# Nanobody variants against ribosomal protein uL10

The target is large ribosomal subunit protein uL10 from Bacteroidota.

Target sequence: MRKEDKGNIIAQLGEVLNEYAHFYLVDVTGLNAATTSAMRRKCFQSEIKMVVVKNTLLHKALEAAETDYTPLYDCLKGTTAVLFANTANAPAKLLKDFTKDGMPALKAAYAEEGFYVGADQLEALTAIKSKDEVIAEIVALLQSPAKNVLSALQSGGNTIHGVLKTLGERPE

Starting nanobody, numbered sequentially along the chain: QLQLVESGGGLVQAGGSMRLSCAASGTISYYIMGWHRQAPGKQRELVAKIFKKFIRYDDSVKGRFTISRDNTKNTVYLQMNSLKVEDTAVYYCAADDIDDDDLKYWGQGTQVTVSS

A model of the two together, with the target as the first chain:
Amino acid sequence: MRKEDKGNIIAQLGEVLNEYAHFYLVDVTGLNAATTSAMRRKCFQSEIKMVVVKNTLLHKALEAAETDYTPLYDCLKGTTAVLFANTANAPAKLLKDFTKDGMPALKAAYAEEGFYVGADQLEALTAIKSKDEVIAEIVALLQSPAKNVLSALQSGGNTIHGVLKTLGERPE
Amino acid sequence: QLQLVESGGGLVQAGGSMRLSCAASGTISYYIMGWHRQAPGKQRELVAKIFKKFIRYDDSVKGRFTISRDNTKNTVYLQMNSLKVEDTAVYYCAADDIDDDDLKYWGQGTQVTVSS
Repeated sequence: MRKEDKGNIIAQLGEVLNEYAHFYLVDVTGLNAATTSAMRRKCFQSEIKMVVVKNTLLHKALEAAETDYTPLYDCLKGTTAVLFANTANAPAKLLKDFTKDGMPALKAAYAEEGFYVGADQLEALTAIKSKDEVIAEIVALLQSPAKNVLSALQSGGNTIHGVLKTLGERPE
Repeated sequence: QLQLVESGGGLVQAGGSMRLSCAASGTISYYIMGWHRQAPGKQRELVAKIFKKFIRYDDSVKGRFTISRDNTKNTVYLQMNSLKVEDTAVYYCAADDIDDDDLKYWGQGTQVTVSS
């Protein structure tokens, strides 16, 4: 692959990183063509953009990005698919339903401006409340006593799960 | 082998502005270009990166510093505004080759001193 072609792929990945609010790094090592095609179809049906790319090109795209994606770099091993979405929990729900015998497997995610590192974060990712879901809960609480509304607003902050879990052991 | 030469450093009063330049010996199109800084007794840290239209800033400099480049002159710039004493450091230009994760070129550095 020529240096110009690599630069173009890195730039295209950069555009997609800016287009979608959330993305998941998924291990697809050893998946056959039929399973990969089934995964692509389910992603399409759920408005998820699935991209399979060499880890070195993905790493460079993440390094060049406006956001500091350093917590994700150690996950770039094996065969990686990137699942881009504008609904934060959509790829997590897809993976939960699609995974058989431990594959495809979650490696990490960037969702709601937080990092989730490791396969054990899948349940937390399925439970992420979107901004719209948080607003809907606030609207529902406005139909109730004022004390309940105040408590909900104070507790309705974003989940920063991945960032807090990785601070002590993250490579720089 | 890419060579990088920084210029434009010096002494500036707090609240002032300064522009750093980094001239490269060859095309910069296939490098993630960046500025790093090292304050006395501290580790070198990222200030800003640029690759094509994609730009990243460290949080401590967002809104005050602007990275840009001129591909026809193979030069990268760092416009530094609203300078603080904490910005005092040696500033280094860096080029990270998109072909090699381990290959990074560095300039000699230019001293920036912000006085109160």

All structures and binding outcomes here are computed predictions, not laboratory measurements.

## 1. Y30->F and F51->W

Y30->F in CDR1 and F51->W in CDR2 together rank far worse than the start, which remains the working design. Y30 lies against target K3 and E4, and F51 against target I10 and A64, but the variant cannot be placed reliably. The lost hydroxyl, the bulkier ring or both could be responsible.

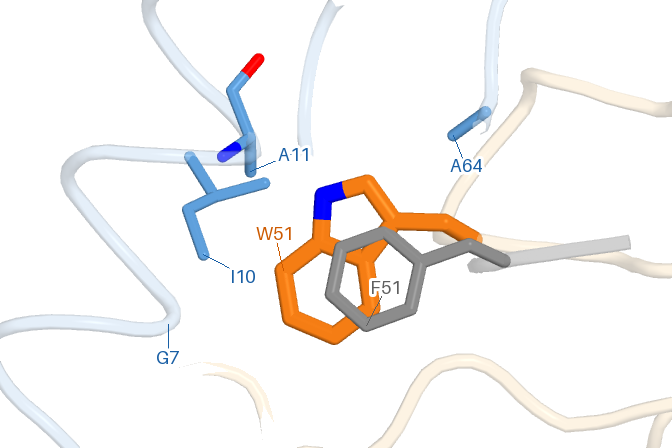
F51->W near target G7, I10, A11 and A64, with the old side chain gray, the new one orange and target residues blue. Here and below, any dashes link polar atoms that lie close in one sampled model; the text goes by what most predictions agree on, which may be fewer bonds.

## 2. K53->G and D101->I

With K53->G in CDR2 and D101->I in CDR3, the nanobody is more likely to bind, by the model. Glycine gives up the lysine's salt bridge to target E15, while isoleucine trades a bridge to target K60 for packing against target H59. Nonpolar contact may outweigh these charge pairs, though this variant cannot separate the edits. Both carry forward.

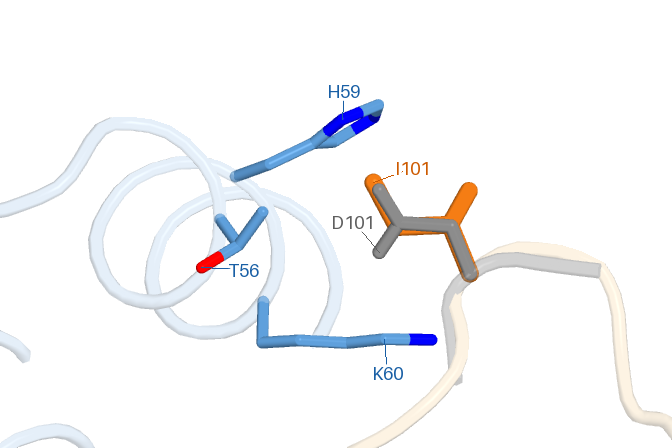
D101->I beside target T56, H59 and K60.

## 3. F54->R

F54->R in CDR2 is far inferior by the score and is dropped. The phenylalanine covers target A11, G14 and E15, whereas arginine leaves the binding pose uncertain. Alanine and glycine make a shallow, largely nonpolar patch on the helix, probably a poor home for a charged group.

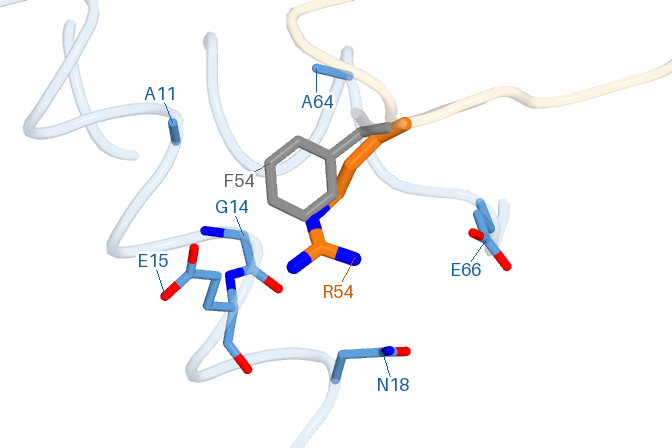
F54->R with target A11, G14, E15 and A64.

## 4. K104->V

K104->V in CDR3 ranks better and joins the working design. Neither residue touches the target consistently, but binder D100 gains a backbone hydrogen bond to target K60. The benefit may be indirect, through the shape of the loop.

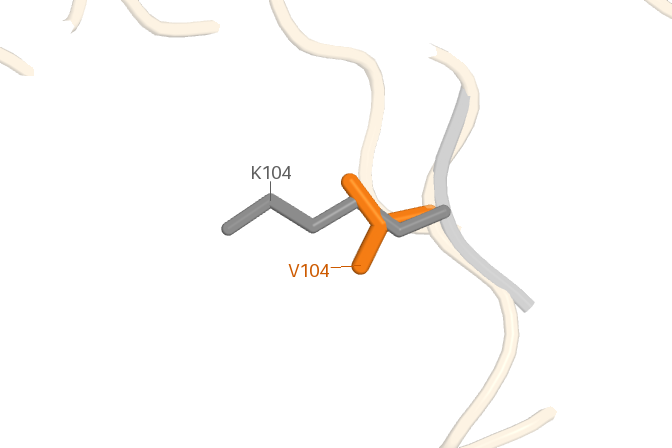
K104->V, with no target residue near enough to draw.

## 5. I101->D

Restoring the CDR3 aspartate with I101->D makes the nanobody far less likely to bind, by the model. In the working design, I101 rests against target T56, H59 and K60; the reversal yields no dependable complex. This single edit suggests that nonpolar packing suits the site better than a negative charge. I101 stays.

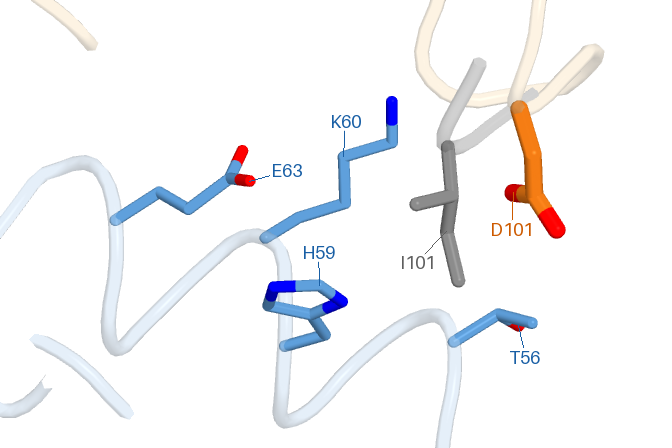
I101->D among target T56, H59, K60 and E63.

## 6. I32->A

The CDR1 edit I32->A ranks far worse and is not kept. Isoleucine reaches target A64, and with alanine the model cannot dock the nanobody convincingly. A lone methyl group is probably too short to fill that space.

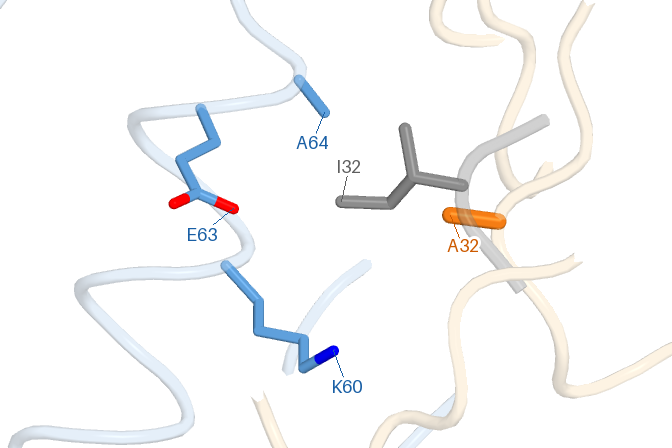
I32->A near target K60, E63 and A64.

## 7. F54->L

By the score, F54->L in CDR2 is far superior, and this variant becomes the working design. Leucine keeps the ring's contacts with target A11, G14 and E15 and adds target A64. Binder F51 leaves that alanine and picks up target G7 and A11, while binder R56 gains target A65. The smaller, branched side chain may let CDR2 settle more closely across the two helices.

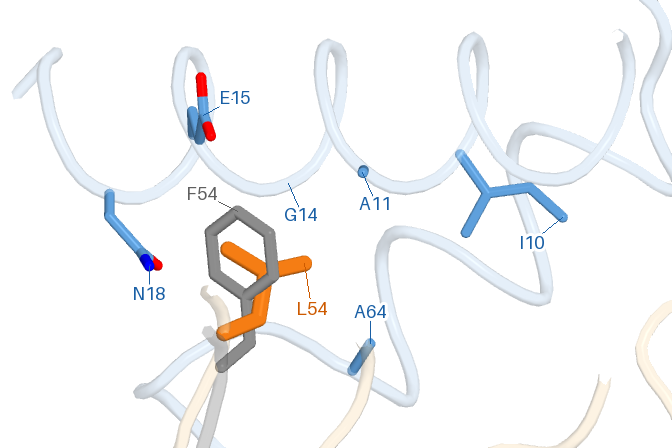
F54->L against target A11, G14, E15 and A64.

## 8. D96->E

D96->E in CDR3 ranks far worse, so aspartate stays. D96 forms a salt bridge with target K60 while sitting near the like charge of target E63. Glutamate gives no trustworthy pose; its extra methylene may misalign the bridge or increase the repulsion.

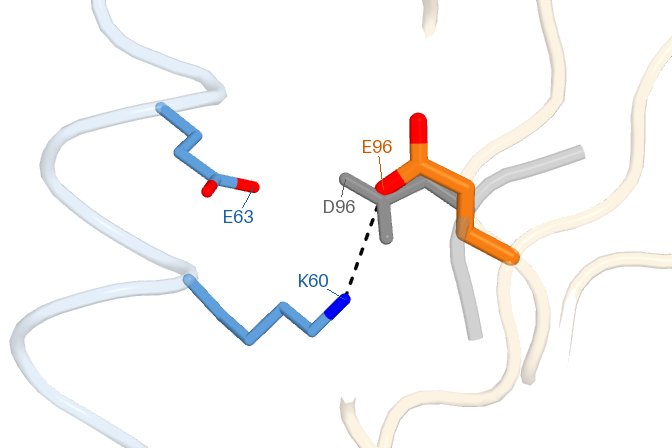
D96->E beside target K60 and E63.

## 9. K52->N

The variant with K52->N in CDR2 is far less likely to bind, by the model, and is set aside. Lysine lies along target G7 and A11, but asparagine reaches only A11, and binder L54 loses target A64. Lysine's long hydrocarbon stem seems to supply packing that a short polar residue cannot.

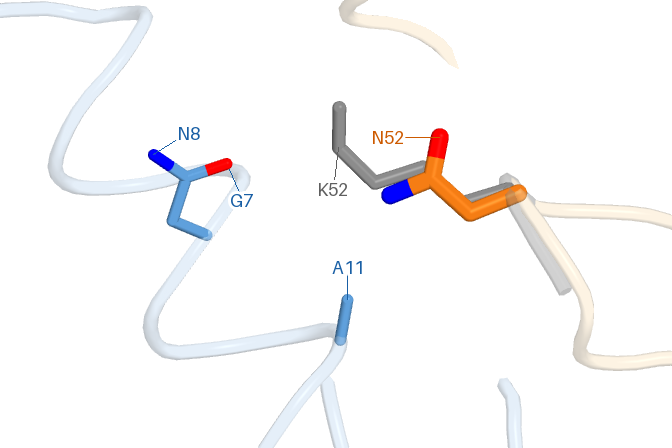
K52->N near target G7, N8 and A11.

## 10. R56->L

R56->L in CDR2 is far inferior by the score, and arginine is retained. R56 leans on target A65 and E66 and hydrogen-bonds to the backbone of target T67 in the same loop. Leucine's side chain cannot donate that bond, which may explain why the model finds no reliable placement.

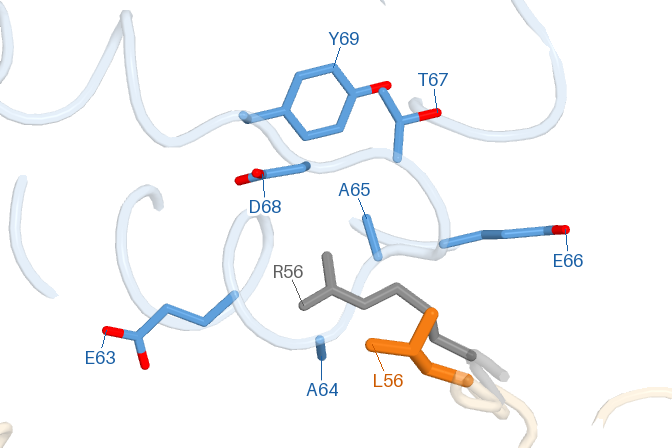
R56->L alongside target A65, E66, T67 and D68.

## 11. K52->S and I101->D

Combining K52->S in CDR2 with I101->D in CDR3 ranks far worse, and neither is kept. Serine loses target G7 and only grazes target A11, which binder L54 no longer contacts. Aspartate forms a salt bridge to target K60 in place of packing against target T56, H59 and K60. The bridge apparently cannot offset the combined loss of packing.

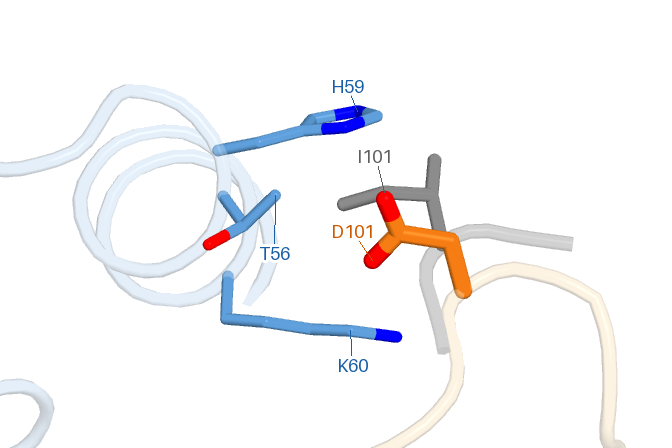
I101->D with target T56, H59 and K60.

## 12. Y30->M and D97->E

Y30->M in CDR1 plus D97->E in CDR3 is inferior by the score, leaving the working design unchanged. Methionine meets target K3 and E4 as tyrosine does. Glutamate preserves both the salt bridge to target K3 and the backbone hydrogen bond to target K60. The contacts do not explain the decline or single out either edit.

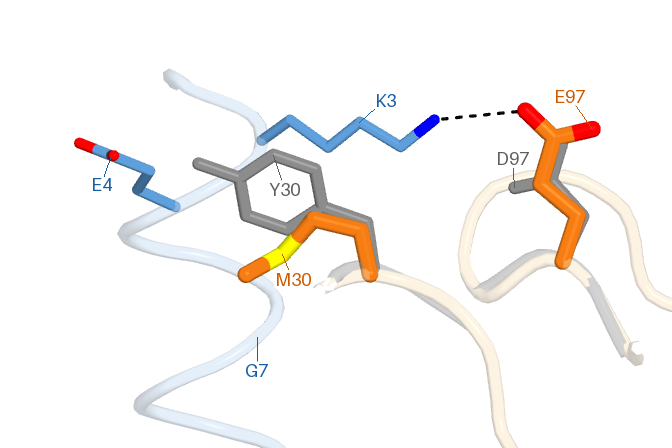
Y30->M and D97->E near target K3, E4 and G7.

## 13. K52->D

By the model, K52->D in CDR2 leaves the nanobody far less likely to bind. Lysine's contact with target G7 and A11 gives way to an uncertain pose. Like asparagine and serine, aspartate is short and lacks the positive charge, so reach, charge or both may matter. K52 stays.

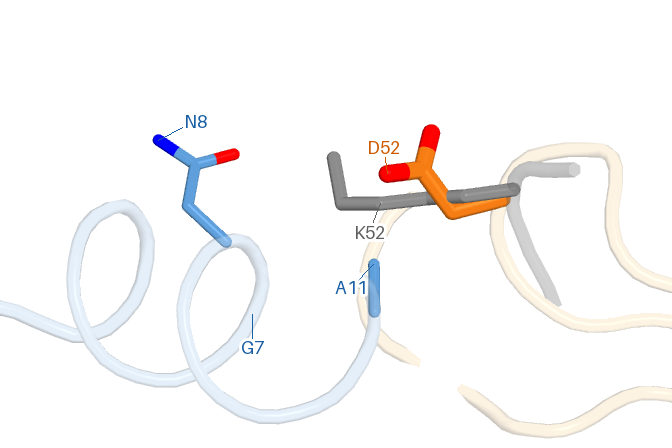
K52->D, laid onto the earlier design's pose, with target G7, N8 and A11.

## 14. Y57->F

Y57->F in CDR2 ranks about the same and is not adopted. Neither ring makes lasting contact with the target, so the hydroxyl appears to matter little to the interface.

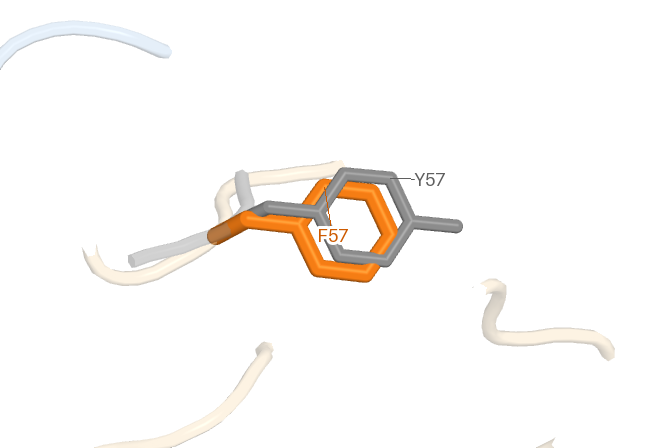
Y57->F, with no target residue within drawing distance.

## 15. Y30->E and L54->R

Together, Y30->E in CDR1 and L54->R in CDR2 are far inferior by the score and are dropped. Glutamate still meets target K3 and E4. Arginine touches target E15 and hydrogen-bonds to the backbone of target G14, but loses leucine's packing against target A11, G14 and A64. Binder Y31 gains a hydrogen bond to target K3, and binder F51 regains target A64, without making up the difference. A poor fit for arginine would agree with variant 3, though glutamate may contribute.

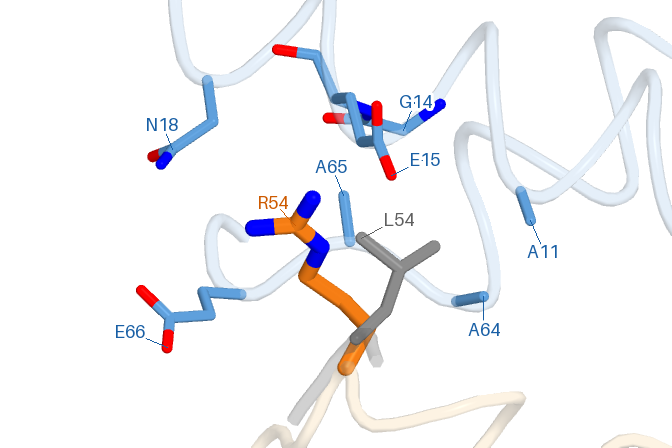
L54->R among target A11, G14, E15 and A64.

## 16. L54->I

L54->I in CDR2 ranks far worse, and leucine stays. Isoleucine keeps target G14 and adds target A65 but loses target A11, E15 and A64. Binder F51 returns to target A64, while binder R56 loses target A65. Because the two residues are isomers, branching closer to the backbone probably spoils the fit.

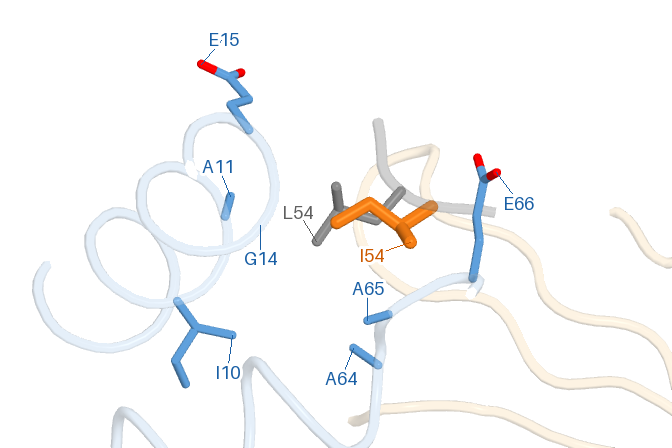
L54->I near target A11, G14, E15, A64 and A65.

## 17. R56->S and Y57->N

With R56->S and Y57->N in CDR2, the nanobody is less likely to bind, by the model. Serine touches target E66 and hydrogen-bonds to its backbone, but lacks arginine's contacts with target A65 and T67. Position 57 still has no stable partner. Elsewhere, binder I32 meets target E63, binder F51 meets target A64, and binder K49 bonds to the backbone of target A65. This rearrangement may compensate only partly, and the edits' effects cannot be separated. Neither carries forward.

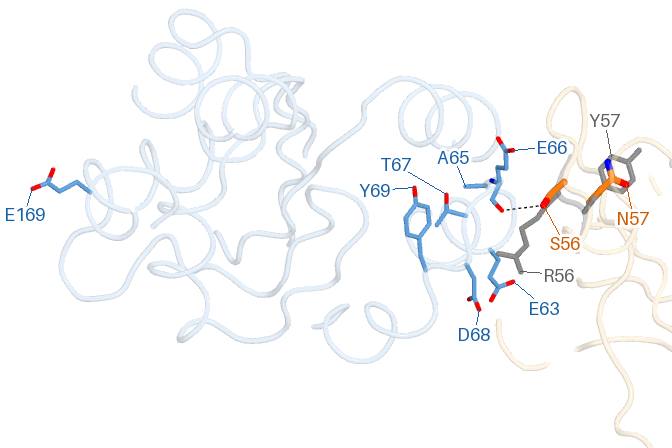
R56->S and Y57->N with target A65, E66, T67 and D68.

## The final design and what the target wants

The best design overall is variant 7, which carries K53->G, F54->L, D101->I and K104->V. It ranks far better than the start, and its interface is predicted with confidence.

Final sequence: QLQLVESGGGLVQAGGSMRLSCAASGTISYYIMGWHRQAPGKQRELVAKIFKGLIRYDDSVKGRFTISRDNTKNTVYLQMNSLKVEDTAVYYCAADDIDDIDLVYWGQGTQVTVSS

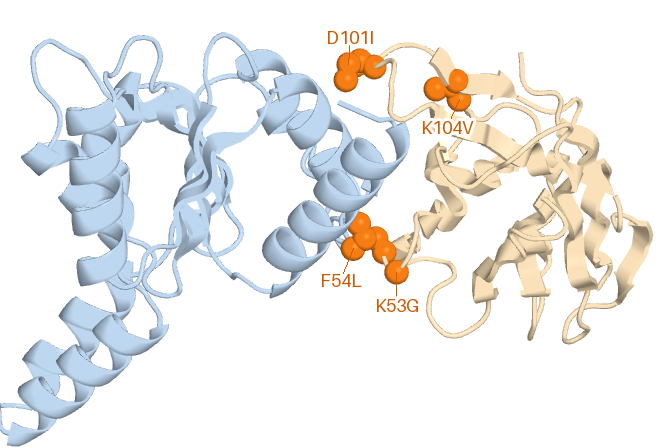
The final complex, with the target pale blue, the binder pale orange and side chains that differ from the start as orange spheres.

The predictions favor closely fitted nonpolar side chains on the target's helices. Binder position 54 prefers leucine over phenylalanine, isoleucine or arginine for the patch at target A11, G14, E15 and A64. Isoleucine is favored over aspartate at binder 101, against target T56, H59 and K60, and over alanine at binder 32. Binder 52 does best with a long lysine along target G7 and A11. Binder Y30, F51 and I98 add packing, though none is tested alone.

Polar contacts complete the modelled interface. Binder D96 pairs with target K60, binder D97 with target K3, and binder D99 with target K3 and K6. Binder K49 and R56 donate hydrogen bonds to the target backbone at E63 and T67, respectively. Away from direct contact, valine is favored over lysine at binder 104.

The predictions argue against short polar residues at binder 52 and leucine at binder 56. They also discourage treating similar side chains as interchangeable, since even L54->I and D96->E carry a large predicted cost.